# Fitting a nanobody to an acidic helix end

A run of glutamates is a demanding surface to bind, because covering charged groups strips away their water and a binder must offer something in return. At this site on an ArsR family transcriptional regulator from Actinomycetes, such a run ends a helix and leads into a glycine, whose backbone has no side chain to shield it.

Target: MTPETSAGPGQAPHPRHALAPLLSSAVRLSIVAALAATDKAEFGYVRDLVEITDSALSKQISRLEEEGWVTVEKGQVGRRPRTWLRLTEAGTAAYRRHLAALAAIAGPLR

Starting nanobody: QVQLVESGGGLVQAEGSLRLSCLVSGDILSLYVIGWYRQAPGKQREFVARIISDGNILYADSVRGRFTISKDNSKKTLYLQMGSLQPEDTAVYYCRLASFYEYWGQGTQVTVSS

Computed backbone of the complex, before any changes:
């Protein structure tokens, strides 16, 4: 007796539909990836890691804040102002889904 | 499927107040962002305020101190209390929920007269 699995291809939407449009920017993808590797990171650390200017990072962080993927905490270490960036649970989920979608689109590499 | 229905818009004089409501129906994922955007005639849609599922709130600079976003989970309703309204606040206000997918309401018109 041979069991037959009829998981038809018509039930699954194409994996591109799970991509996050916000992460189509290589710069935003790089920022989110850097934050996914840690619980919290200082603004300057992220700026230097992804190799962009202060103003460019500020604009990207503002867009990610509006989306609810990044939160910003202002503080001080001694007398120096510090800005801390954290990827939220929503941001982490969106990032992981985006990576899974990319993997599904690409398929096995040769 | 998620549906969002805004209400509470209308005509109000400058310096007046208005409260918008957004009723959320359907199945919502546990991780979400919900908030308000607005679009004035001839302008791009712009961010107003949002709450993420852990309660963190963000306001656009142009509304900070005048608008208050809040949520009543038991009523599945998002609110925007708008105070000190000015003519530049005139716009269609949209409720937005983002989780796995992005959902928008149909919008509610707010008109602030001089």

Residues are numbered sequentially along each chain, not by an antibody scheme. All structures and binding effects here come from computation rather than experiment.

Initially, the binder's Arg50 (CDR2) hydrogen-bonds to the backbone of target Glu65, and Arg96 (CDR3) forms a salt bridge with Glu67. Binder residues Leu31, Val33, Phe47, Ile52 and Phe100 rest against target Glu89, Glu67, Glu66, Gly68 and Arg97, respectively, while Leu58 lies across Glu65 and Glu66. This design is the first lead, and each mutant is made from the lead of the moment.

## 1. R50Q and I52L

With R50Q and I52L in CDR2, the binder is predicted to hold the target far less firmly. The mutant has no reliable docked position. Glutamine is shorter than the arginine that reached target Glu65 and lacks its charge, while leucine changes the shape facing Gly68. Either could be responsible.

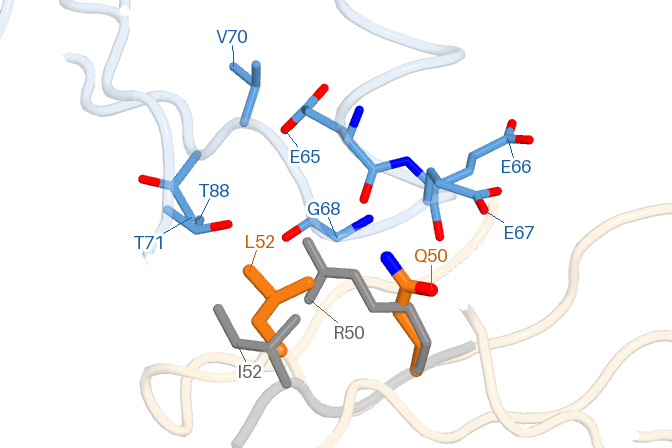
R50Q and I52L overlaid on the earlier pose near target Glu65 and Gly68, with old side chains gray, new ones orange and target residues blue. Dashes in these pictures mark polar contacts in a single prediction; the text goes by what most predictions agree on, which may be fewer bonds.

## 2. V33H and R50N

The binder carrying V33H and R50N is a much weaker predicted hit than the current lead. Its placement is uncertain. Histidine puts a polar ring where a compact CDR1 valine met target Glu67, and asparagine may be too short to inherit the hydrogen bond to Glu65.

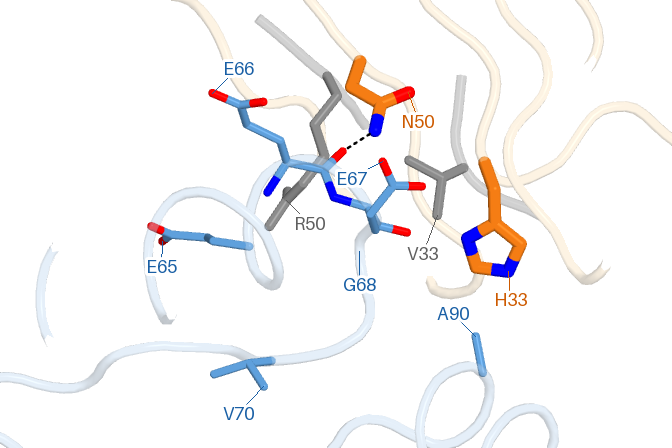
V33H and R50N near target Glu65, Glu67 and Gly68.

## 3. V33Y

Owing to V33Y, the modelled interaction is severely undermined. This mutation alone is enough to leave the binder without a dependable pose. The space that valine occupies against target Glu67 probably cannot take an aromatic ring.

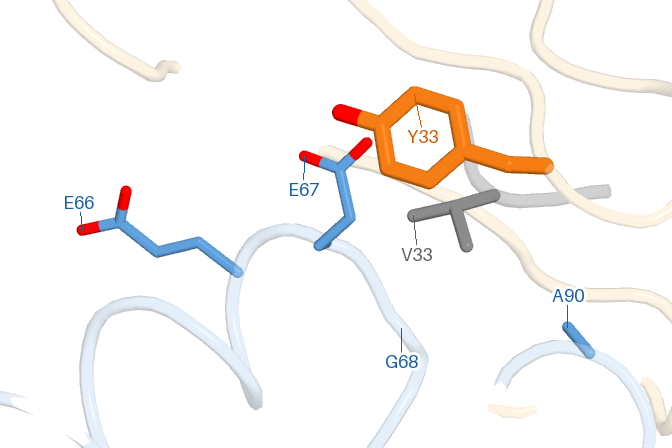
V33Y near target Glu67 and Gly68.

## 4. I34L and Y101P

The mutant with I34L and Y101P is predicted to be a better binder than the current lead, and replaces it. Neither position touches the target steadily, before or after, so direct contacts do not explain the gain. Proline may restrain CDR3, or leucine may adjust packing beneath CDR1. In this lead, binder Val33, Arg50 and Ile52 all touch target Gly68, and Ile52 also reaches Thr88.

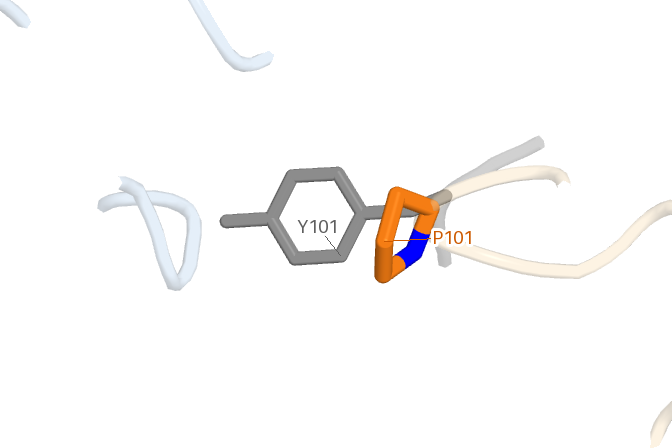
Y101P, with no target residue close enough to be drawn.

## 5. V33L and P101S

Together, V33L and P101S greatly weaken predicted binding. Binder Leu33 keeps valine's contact with target Glu67 but loses Gly68. The pose shifts, and binder Arg50 also comes off Gly68. The longer side chain may push the surfaces apart, although serine, which like proline makes no steady contact, could also loosen CDR3.

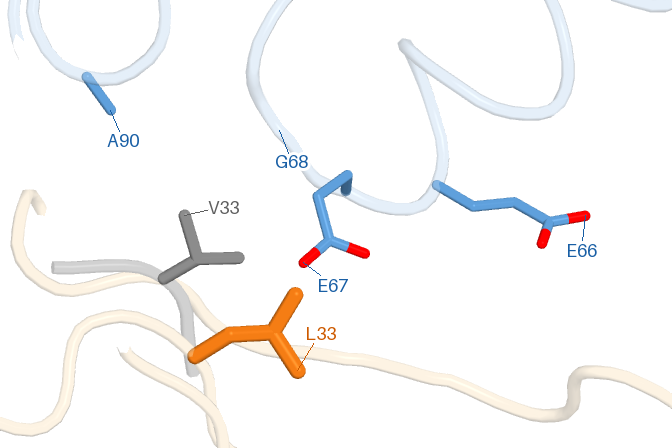
V33L near target Glu67 and Gly68.

## 6. L31Y and L58F

With L31Y and L58F, the binder's expected hold is far weaker. No convincing complex emerges. Leu31 in CDR1 lay against target Glu89, and Leu58 in CDR2 against Glu65 and Glu66. Rigid rings may fit these glutamates less well than leucines do, but the two effects cannot be separated.

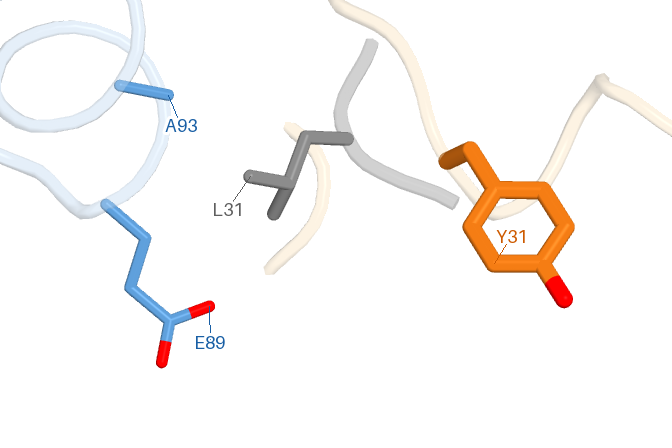
L31Y overlaid on the earlier pose near target Glu89 and Ala93.

## 7. I52L

The binder with I52L alone is a much weaker computed hit than the current lead. Isoleucine touches target Gly68 and Thr88, whereas the leucine mutant cannot be placed with confidence. The two side chains are isomers, so the position of the branch appears to matter in this background.

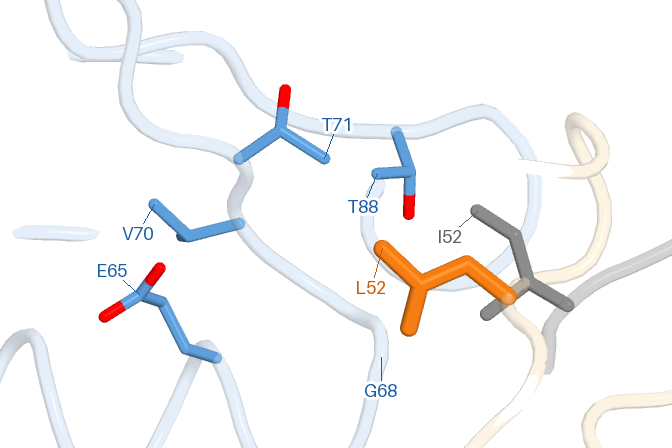
I52L overlaid on the earlier pose near target Gly68 and Thr88.

## 8. N56F

As a result of N56F, the predicted interaction is badly impaired. Binder Asn56, in CDR2, only grazes Thr71 on a target strand, yet the mutant loses any well-defined pose. A large nonpolar ring may crowd this edge of the interface or disturb the loop.

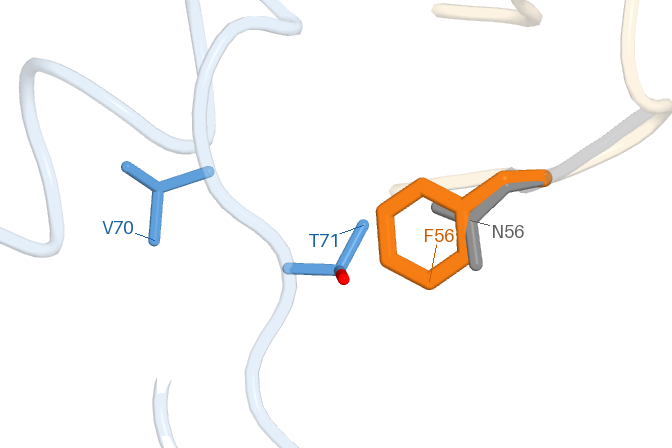
N56F overlaid on the earlier pose near target Val70 and Thr71.

## 9. L29S and I52L

Combining L29S with I52L gives a better predicted binder than the current lead, and both mutations are carried forward. Binder Leu52 keeps the contact with target Gly68 but gives up Thr88. Position 29, in CDR1, has no steady contact as either leucine or serine.

Because I52L alone scores so poorly, L29S makes the difference between these two mutants. The contacts do not show how, though a change in CDR1 conformation is possible. The effect of a mutation can evidently depend on residues that make no lasting contact with the target.

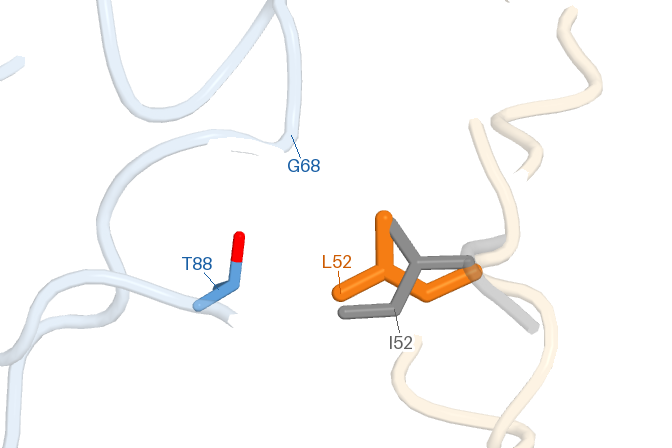
I52L near target Gly68 and Thr88.

## 10. L52Y and F100V

L52Y and F100V sharply reduce predicted binding. The model finds no trustworthy pose. Tyrosine adds bulk where binder Leu52 met target Gly68, while valine removes the CDR3 ring that lay against Arg97. Crowding at one site and lost packing at the other are both plausible.

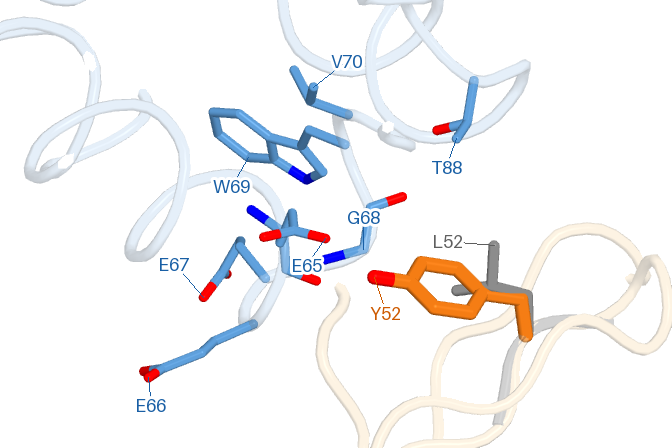
L52Y overlaid on the earlier pose near target Gly68, Trp69 and Thr88.

## 11. R50L and L52V

With R50L and L52V, the binder is expected to grip the target much less firmly. Its docking is unresolved. A leucine side chain cannot reproduce arginine's hydrogen bond to target Glu65, and valine has less reach toward Gly68, which both original residues touched.

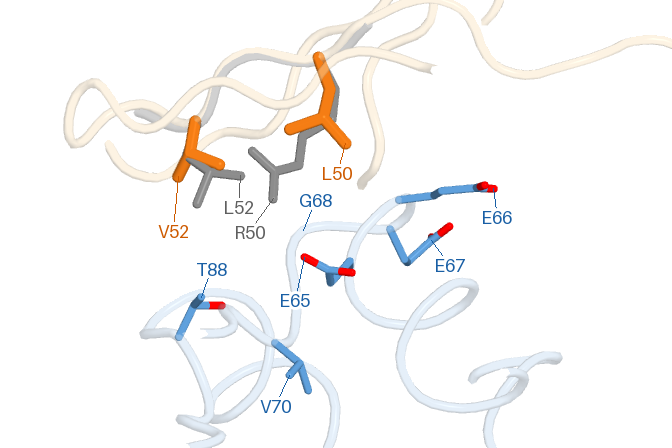
R50L and L52V overlaid on the earlier pose near target Glu65 and Gly68.

## 12. R50Y and L52Q

The binder bearing R50Y and L52Q is a far weaker predicted hit than the current lead. Again, no pose is dependable. Both new side chains can donate hydrogen bonds, but their geometry may not suit the backbone of target Glu65 and Gly68. Tyrosine also gives up a positive charge beside the glutamates.

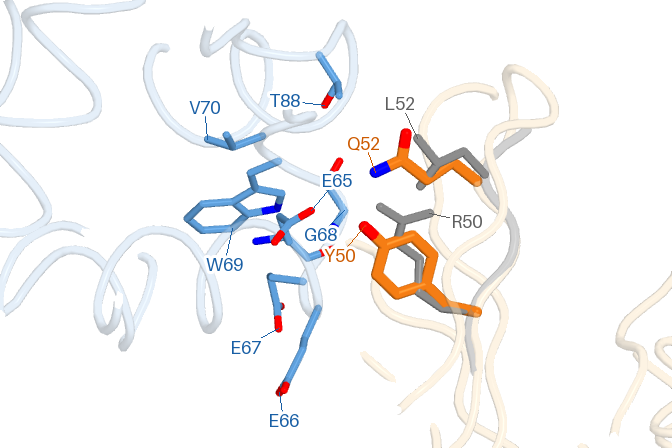
R50Y and L52Q overlaid on the earlier pose near target Glu65 and Gly68.

## 13. V33N and R96M

Under V33N and R96M, the computed interaction is heavily undermined. The binder finds no settled position. Methionine cannot form Arg96's salt bridge with target Glu67, and asparagine makes the contact with Glu67 and Gly68 polar. Covering that glutamate without a countercharge is probably costly.

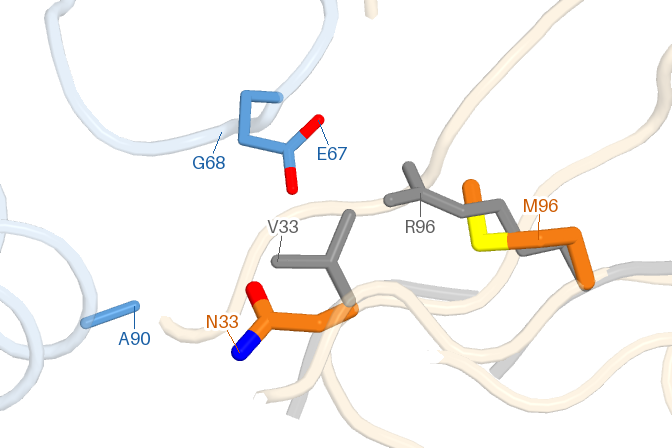
V33N and R96M overlaid on the earlier pose near target Glu67 and Gly68.

## 14. L52N

The L52N mutant is predicted to bind the target better than the current lead, and takes its place. Asparagine is close to leucine in shape and still rests on target Gly68, but it adds a hydrogen bond to that residue's backbone. Giving this accessible backbone a polar partner plausibly explains the gain.

Elsewhere, binder Phe100 gains contact with target Ala20, and Val33 leaves Glu67. Binder Arg96 also comes close to target Arg63, a potential repulsion that the improvement survives.

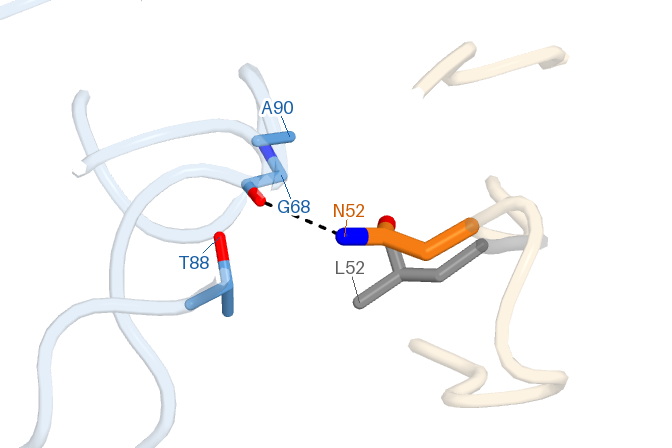
L52N near target Gly68, Thr88 and Ala90.

## 15. R50N and L58R

R50N and L58R weaken predicted binding by a large margin. No credible pose remains. Arginine at 58 might seem to suit target Glu65 and Glu66, but it replaces the leucine packed against them, while Arg50's contacts with Glu65 and Gly68 are put at risk. Moving the charge within CDR2 does not appear to preserve its role.

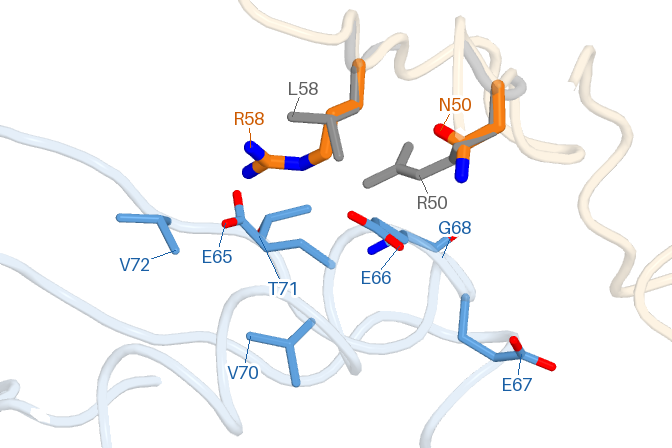
R50N and L58R overlaid on the earlier pose near target Glu65, Glu66 and Gly68.

## 16. V33L and N52I

With V33L and N52I, the modelled hold on the target is far weaker. Binder Ile52 loses the hydrogen bond to Gly68 and makes no steady contact, while Leu33 touches Glu67 instead of Gly68.

Binder Tyr32 now hydrogen-bonds to the Gly68 backbone and meets Ala90, and Arg96 moves away from Arg63. These changes apparently do not make up for the losses, which include Leu31 leaving Glu89 and Arg50 leaving Gly68. Isoleucine at 52 is tolerated in earlier leads, so Leu33 may share the blame.

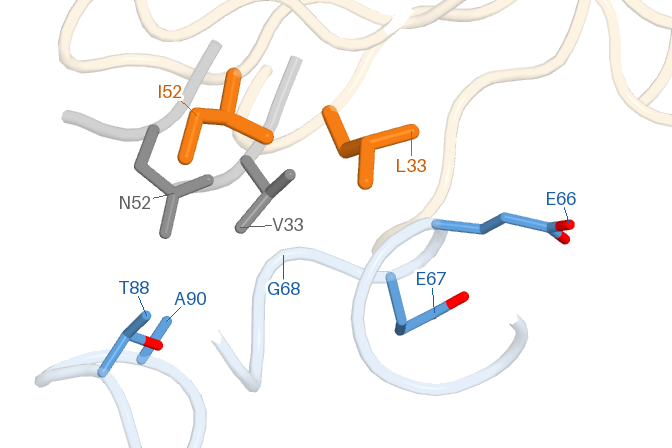
V33L and N52I near target Glu67, Gly68 and Ala90.

## What this target asks of a binder

The best design is mutant 14, which carries L29S, I34L, I52N and Y101P relative to the start. It has a confidently modelled interface and is predicted to bind far better than the starting nanobody.

Final nanobody: QVQLVESGGGLVQAEGSLRLSCLVSGDISSLYVLGWYRQAPGKQREFVARINSDGNILYADSVRGRFTISKDNSKKTLYLQMGSLQPEDTAVYYCRLASFPEYWGQGTQVTVSS

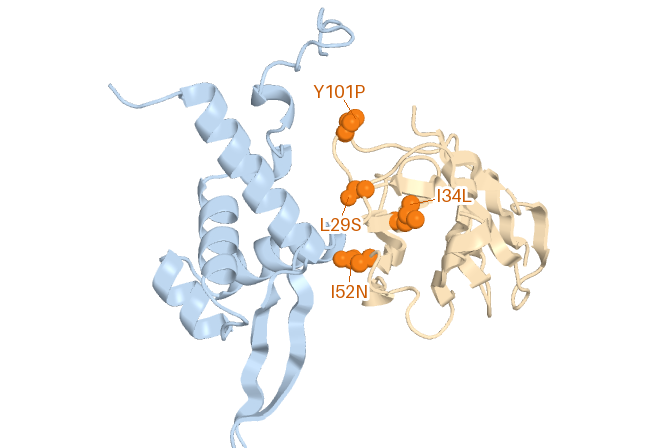
The final complex, with the target pale blue, the binder pale orange and side chains that differ from the start as orange spheres.

The predictions favor a close fit around target Glu65 to Gly68, with precisely placed polar groups. Binder Arg50 and Asn52 hydrogen-bond to the backbones of Glu65 and Gly68, Arg96 pairs with Glu67, and compact Val33 sits against Gly68. Nonpolar side chains surround them: Leu31 on Glu89, Phe47 on Glu66, Leu58 on Glu65 and Glu66, and Phe100 on Ala20, Trp69, Ala94 and Arg97. Ser29, Leu34 and Pro101 are worth retaining, though any benefit seems indirect and the last two are gained only as a pair.

The clearest things to avoid are aromatic rings at binder positions 33 and 56, each of which impairs predicted binding on its own. Every mutant that replaces Arg50, Arg96, Leu31, Leu58 or Phe100 also fares much worse, but always alongside a second mutation, so the case for keeping each is less direct.